# Editing a nanobody against a Teredinibacter carrier domain-containing protein

Target sequence: MSEVSVEQRLKELLLKLLEGSVNSDQLAYDTPLINGGLSIDSMVQLRLLNSMEEEFDIEVDDDDVEESVFQNLTTLANYVRSKL

Starting nanobody (VHH) sequence: QVQLQESGGGLVQAGGSLRLSCAASGSSITPYVMGWYRQAPGKLRELVAAITDKGIALYADSVKGRFTISRDNAKNTVYLQMNSLKAEDTAVYYCNAQPLDPYDSDNYWGQGTQVTVSS

Predicted structure:
């Protein structure tokens, strides 16, 4: 059984997608991902969304894809938990 | 092994429309998030729009409501419909394929197509 939180699992996926451009220390669960902070672009956002679907075995609805979901790892984790 | 070739660029008056196409060959675009980037003279390349294999799309704030990205996996082609064009949209537009799989680092770019918007 994994004791790693949804937030931590999402963090690892995002760090991988950023390919070393961001250190683990630079990415807290409340670090803004858009509108400042890391300012991840839509390409990274969509790749992360797909990685979430695979990692958590969930299906993301088109209507749910909005800015508020991508604010930080915590908001993203809350979304994931809502689909489990 | 994906080769991308853009087309559809050109000179258009402000307020006009263009549709860009990106034809892929070599392999299917299905395992990729497809994107359109642009680079204006003296500026960094910026993402314009991206779309997943299932059709979920996101846009840069500067083009929301004016541009539409779409893909046709059967034709192995991606499109960018650009409406209400502004002088600020003048740039070379590049098609891009990045893997859905985060552990895959393959990244493919087209050669670019010029879009020039006259005022």
């Amino acid at each position: 059984m994994s004791e790693v939180s949804v937030e931590q699992r999402l963090k690892e996926l995002l760090l991988k997608l950023l390919e070393g451009s961001v250190n683990s220390d630079q990415l807290a669960y409340d670090t803004p991902l858009i509108n400042g902070g890391l300012s991840i672009d839509s390409m990274v956002q969509l790749r992360l969304l797909n990685s979430m679907e695979e990692e958590f075995d969930i299906e993301v609805d088109d209507d749910d894809v909005e800015e508020s979901v991508f604010q930080n790892l915590t908001t993203l984790a809350n979304y994931v938990r809502s689909k489990l | 092994q994906v080769q991308l070739q853009e087309s559809g660029g050109g000179l258009v008056q402000a307020g006009g429309s263009l549709r860009l196409s990106c034809a892929a060959s070599g392999s299917s675009i299905t395992p990729y998030v497809m994107g359109w980037y642009r680079q204006a003279p003296g500026k960094l390349r910026e993402l314009v729009a991206a779309i997943t294999d299932k059709g979920i799309a996101l846009y840069a704030d500067s083009v929301k409501g004016r541009f539409t990205i779409s893909r046709d996996n059967a034709k192995n082609t991606v499109y960018l419909q650009m409406n209400s064009l502004k002088a600020e949209d003048t740039a070379v537009y590049y098609c891009n394929a990045q893997p859905l799989d985060p552990y895959d680092s393959d990244n493919y770019w087209g050669q670019g197509t010029q879009v020039t918007v006259s005022s």

The target is a carrier domain-containing protein from Teredinibacter, possibly a single domain of it. Residues are numbered sequentially along each chain, without an antibody numbering scheme. All structures and changes in binding are computed, and none has been checked by experiment.

The site is mostly helical. In the starting model, target M43, L46 and R47 meet binder V33 in CDR1, while binder framework residue L47 lies against target D41, S42 and M43. CDR2 covers target L46 and extends to E53, D62 and V65. CDR3 runs across target R47, N50 and S51 to K16 and L17. Each round is compared with the parent sequence, meaning the best design so far.

## Round 1: A50H

A50H in CDR2 gives a large predicted loss and is dropped. The parent's alanine rests against target M43, whereas the histidine variant cannot be placed reliably on the target. An imidazole ring may be too large for the space that a methyl group occupies.

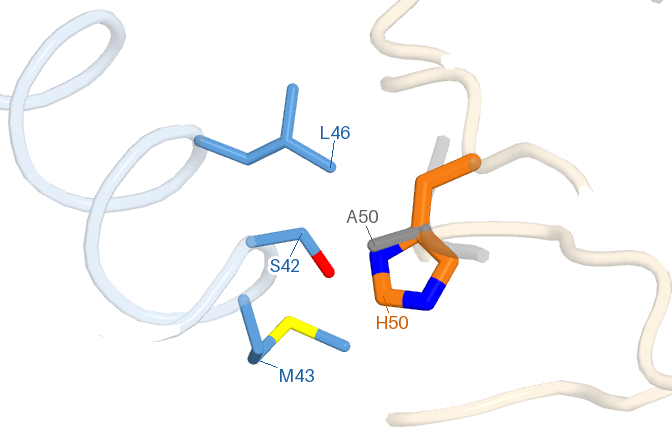
A50H near target S42, M43 and L46, with the old side chain gray, the new one orange and target residues blue. The close-ups each come from a single predicted structure, whose polar contacts are dashed; the text counts only contacts that most of the models share.

## Round 2: L58F

With L58F in CDR2, predicted affinity is lower, so leucine stays. Leucine contacts target S42, Q45, L46 and V65, but phenylalanine keeps only S42. Binder L47 also loses target D41, and binder L100 loses its backbone hydrogen bond to target N50. The flat ring probably fits this surface less well than a branched chain.

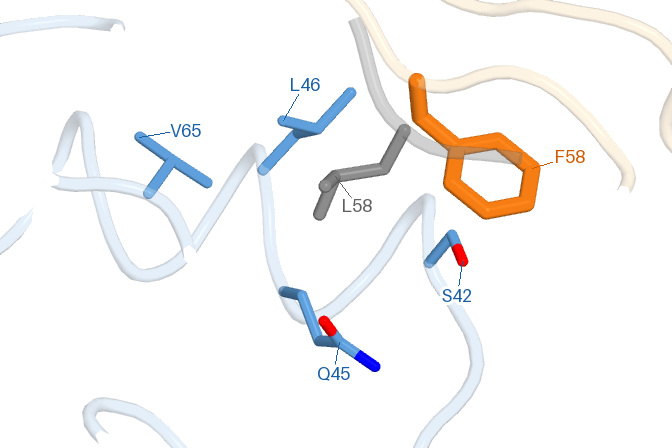
L58F with target S42, Q45, L46 and V65.

## Round 3: Q98I

Q98I in CDR3 lowers predicted affinity and is not kept. Glutamine lies against target M43 and R47 and hydrogen-bonds to the arginine. The variant yields no dependable model of the complex, but an isoleucine side chain cannot form that bond, which may account for the loss.

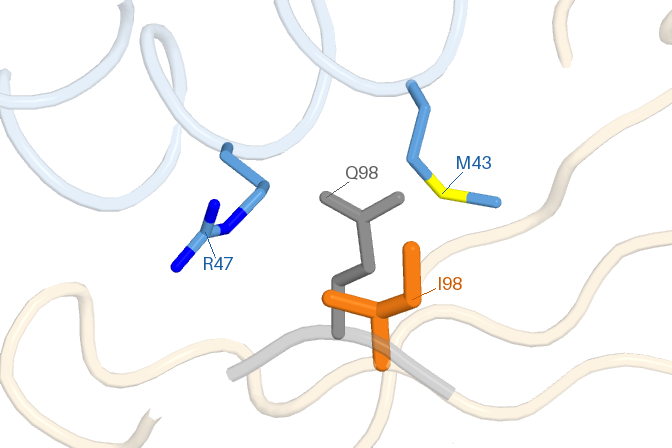
Q98I beside target M43 and R47.

## Round 4: T52P

Predicted affinity is much lower with T52P in CDR2, and the parent sequence stands. Threonine contacts target L46, while the proline variant has no clear binding geometry. Proline restricts the backbone and removes an amide hydrogen, so it may distort the loop.

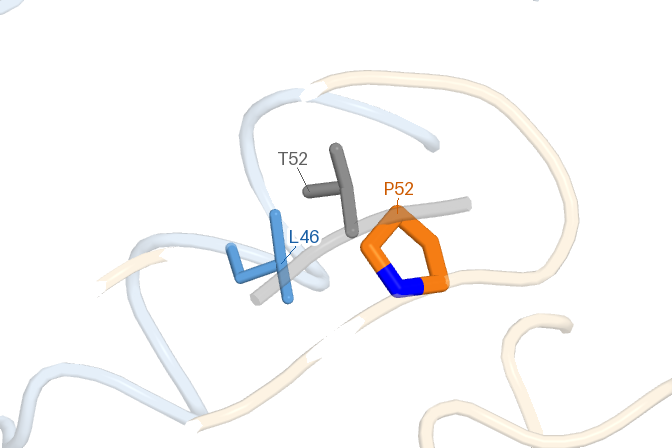
T52P next to target L46.

## Round 5: T52N

T52N gives a predicted gain and enters the parent sequence. Asparagine preserves the contact with target L46 and adds a hydrogen bond to target N50, and binder I56 now reaches target L46 too. The short amide seems suited to a spot where nonpolar and polar target residues adjoin.

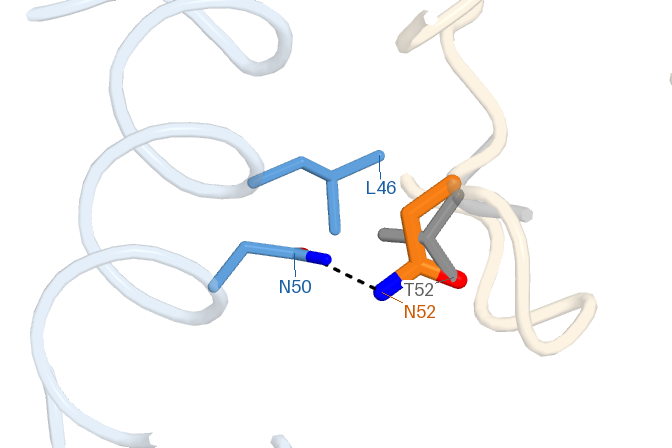
T52N with target L46 and N50.

## Round 6: P102A

P102A in CDR3 raises predicted affinity and is carried forward. Proline touches target L17 and S51, whereas alanine retains only L17, so the contacts do not explain the gain. Removing the ring may let the loop settle more favorably.

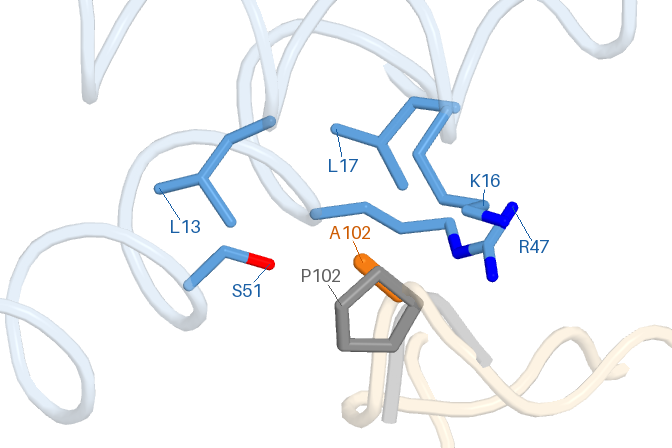
P102A among target L13, K16, L17, R47 and S51.

## Round 7: P99K

P99K in CDR3 brings a predicted loss and is set aside. The backbone hydrogen bond to target R47 persists, and binder A102 gains contact with target K16, leaving no evident cause in the contacts. One possibility is repulsion between the new lysine and the positively charged target R47.

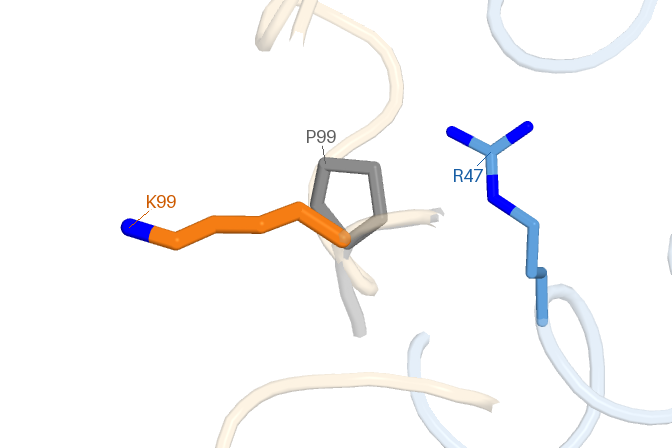
P99K beside target R47.

## Round 8: Y59Q

Y59Q in CDR2 leaves predicted affinity about the same, and the parent sequence keeps tyrosine. Either side chain only grazes target S42, which suggests that this position contributes little to the interface.

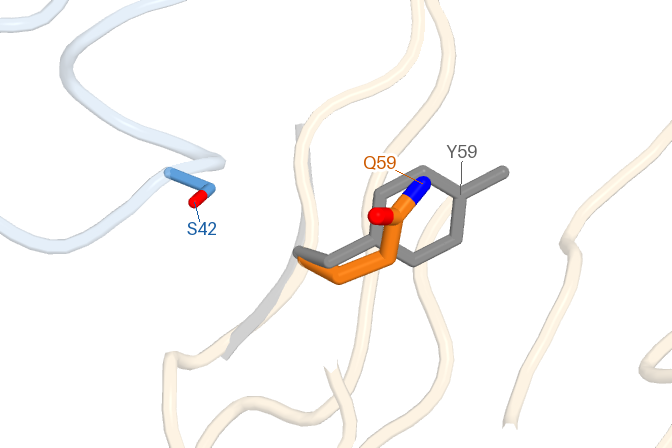
Y59Q near target S42.

## Round 9: A50V+I51W

A50V+I51W in CDR2 produces a large predicted loss, and neither edit is kept. Valine retains alanine's contacts with target S42 and M43 and adds L46. Binder position 51 hardly reaches target L46 before or after. The contacts therefore offer no explanation; crowding by valine or disturbance of the nanobody's fold by tryptophan is plausible, but the effects cannot be separated.

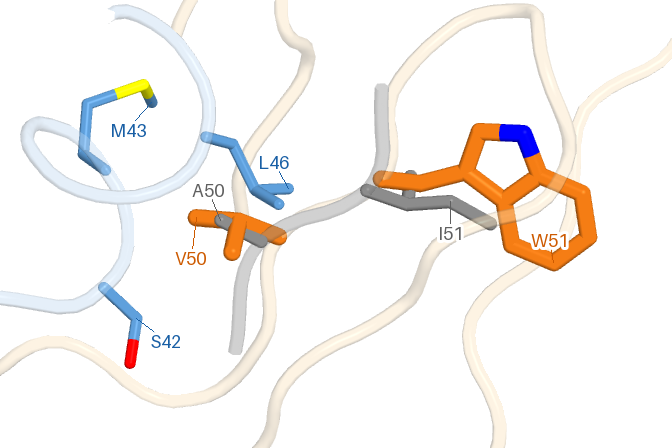
A50V+I51W with target S42, M43 and L46.

## Round 10: A50R+L58V

With A50R+L58V, predicted affinity is much lower, and the parent sequence is unchanged. In the parent, binder A50 meets target S42 and M43, and binder L58 meets target S42, Q45 and L46. The variant has no trustworthy placement. Limited room at binder position 50 would fit every substitution there so far, although shortening the leucine may also contribute.

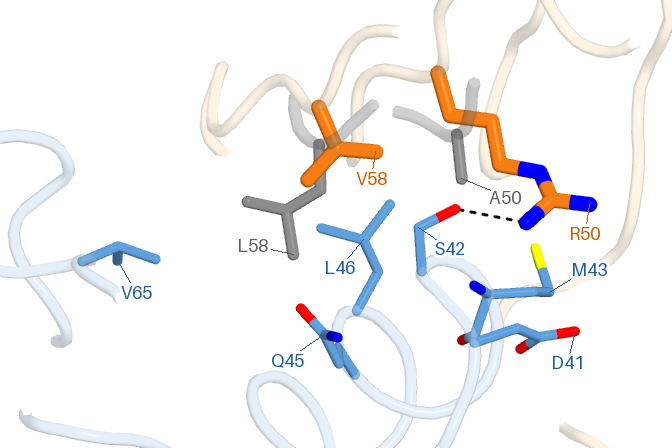
A50R+L58V among target D41, S42, M43, Q45, L46 and V65.

## Round 11: P99A+D101W

P99A+D101W in CDR3 gives a large predicted gain, and both edits join the parent sequence. Both positions keep their backbone hydrogen bonds to target R47, and tryptophan adds packing against target L13, S51, E54 and E55. Binder L100 and A102 gain backbone hydrogen bonds to target S51, while binder Y103 reaches target L13.

The indole offers a broad surface to the target's leucine and the aliphatic parts of its glutamates, and replacing aspartate may also relieve repulsion from those acids. These contacts point toward tryptophan, but the round does not separate its contribution from that of P99A.

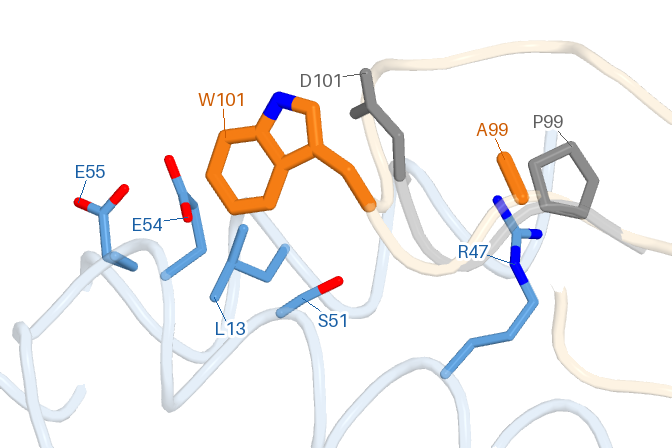
P99A+D101W with target L13, R47, S51, E54 and E55.

## Round 12: N52F+L100W

N52F+L100W, spanning CDR2 and CDR3, sharply lowers predicted affinity and is discarded. In the parent, binder N52 contacts target L46 and hydrogen-bonds to target N50, while binder L100 rests on N50 and bonds through its backbone to target S51. The variant's position on the target is uncertain. The aromatic rings may crowd target N50, and either edit could be responsible.

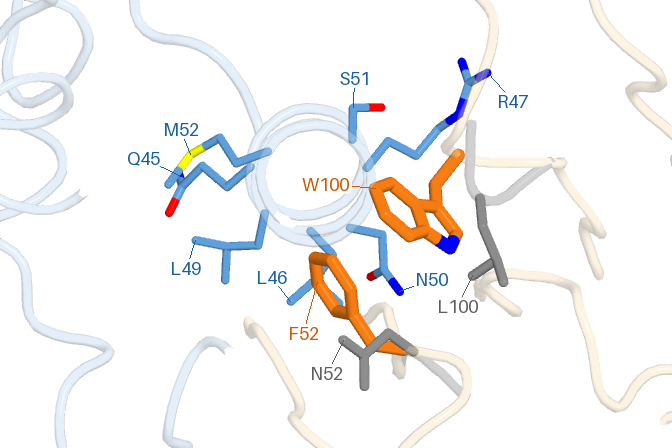
N52F+L100W superimposed on the earlier design's pose, with target residues including L46, R47, N50 and S51.

## Round 13: N96L

N96L in CDR3 results in a predicted loss, so asparagine remains. Leucine packs against target M43, which asparagine only brushes, but binder Q98 loses its hydrogen bond to target R47. As with Q98I, the result suggests that this polar interaction matters more than added hydrophobicity nearby.

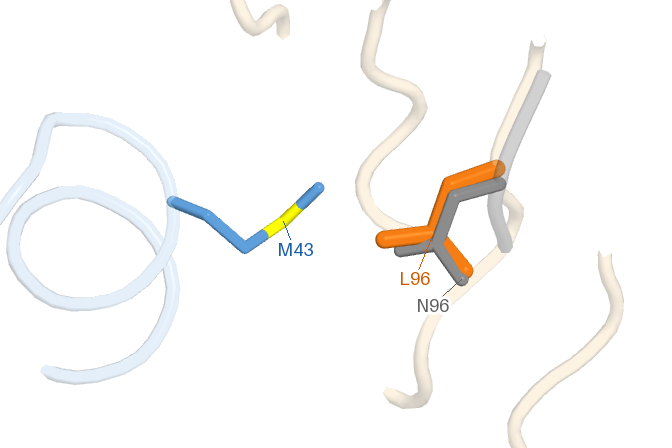
N96L next to target M43.

## Round 14: N52L

Predicted affinity is lower with N52L, which is not retained. Leucine still contacts target L46 but lacks the hydrogen bond to target N50. Binder D53 and Q98 lose their hydrogen bonds to target N50 and R47, respectively, and binder I56 leaves target L46. A new backbone bond from binder L100 to target N50 apparently does not compensate. Because leucine and asparagine are similar in size, the amide's polarity is the likely advantage.

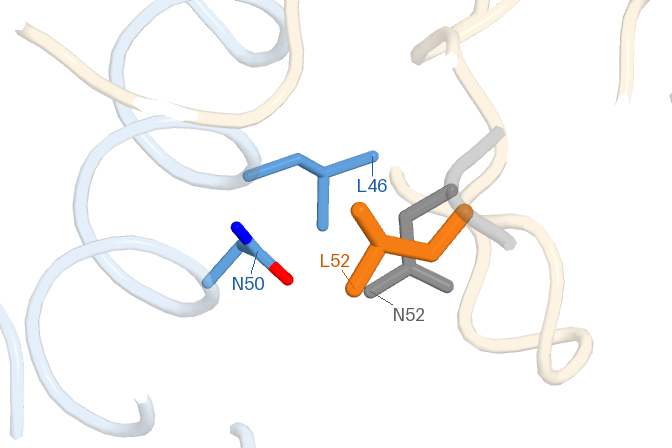
N52L beside target L46 and N50.

## Round 15: D53N+W101S

D53N+W101S gives a predicted loss, leaving the parent sequence in place. Binder D53 hydrogen-bonds to target N50, whereas its replacement makes only marginal contact. Serine keeps the backbone bond to target R47 and adds a hydrogen bond to target E54, but gives up tryptophan's packing on target L13, S51, E54 and E55. Either lost interaction could underlie the result.

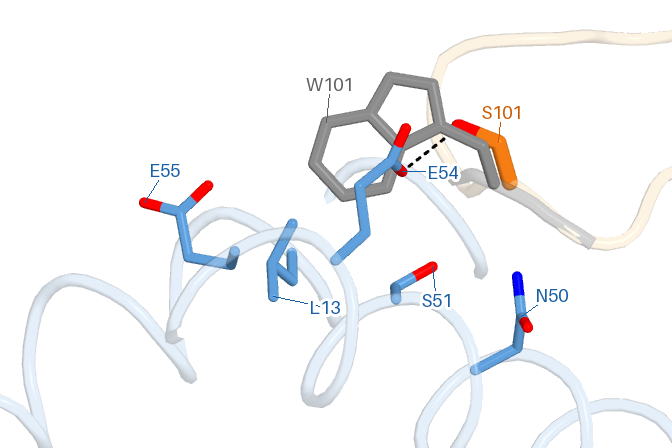
W101S with target L13, N50, S51, E54 and E55.

## Round 16: K54I+A102I

K54I+A102I leads to much lower predicted affinity, and both edits are dropped. Binder position 54 trades its salt bridge with target E53 for a glancing contact with target V60. Binder I102 still touches target K16 and L17 but lacks alanine's backbone bond to target S51. Binder L100 also loses its bond to that serine, and binder Q98 disengages from target R47. Both the missing charge pair and displacement of CDR3 may contribute.

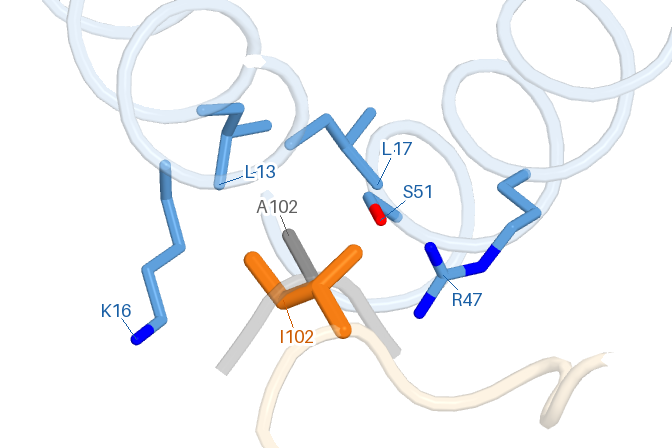
A102I among target L13, K16, L17, R47 and S51.

## Final design: T52N+P99A+D101W+P102A

The best design is the parent sequence established in round 11: QVQLQESGGGLVQAGGSLRLSCAASGSSITPYVMGWYRQAPGKLRELVAAINDKGIALYADSVKGRFTISRDNAKNTVYLQMNSLKAEDTAVYYCNAQALWAYDSDNYWGQGTQVTVSS

Its predicted affinity is much higher than that of the starting nanobody, and its interface is modelled with confidence.

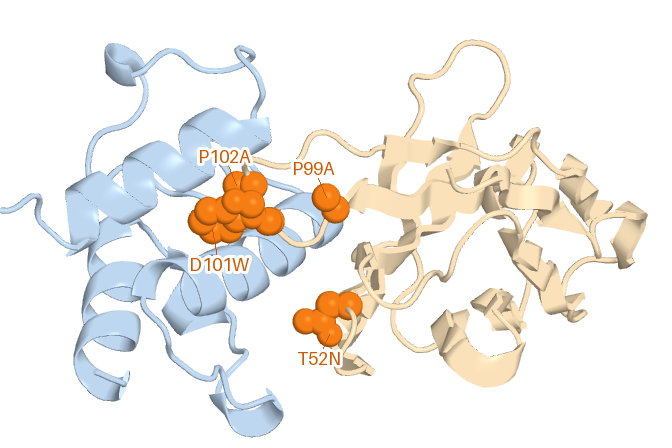
The final complex, with the target pale blue, the binder pale orange and side chains that differ from the start as orange spheres.

## What the target wants from a binder

Around target S42, M43 and L46, the predictions favor compact aliphatic packing, with a small alanine at binder position 50 and leucine at 58. Binder V33, L47 and I56 also contact this region, although no edit tests them. Along the neighboring polar surface, the models favor hydrogen-bonding and charged partners: binder N52 and Q98 for target N50 and R47, respectively, and, on the weaker evidence of paired edits, binder D53 for target N50 and binder K54 for target E53.

In CDR3, the favored arrangement places a large aromatic, binder W101, against target L13, S51, E54 and E55. Alanines occupy binder positions 99 and 102, and the loop's backbone hydrogen-bonds to target R47 and S51.

The predictions argue against larger residues at binder position 50, proline or hydrophobic replacements at 52, phenylalanine at 58 and lysine at 99. More generally, they disfavor adding hydrophobic bulk at the expense of an existing hydrogen bond or salt bridge.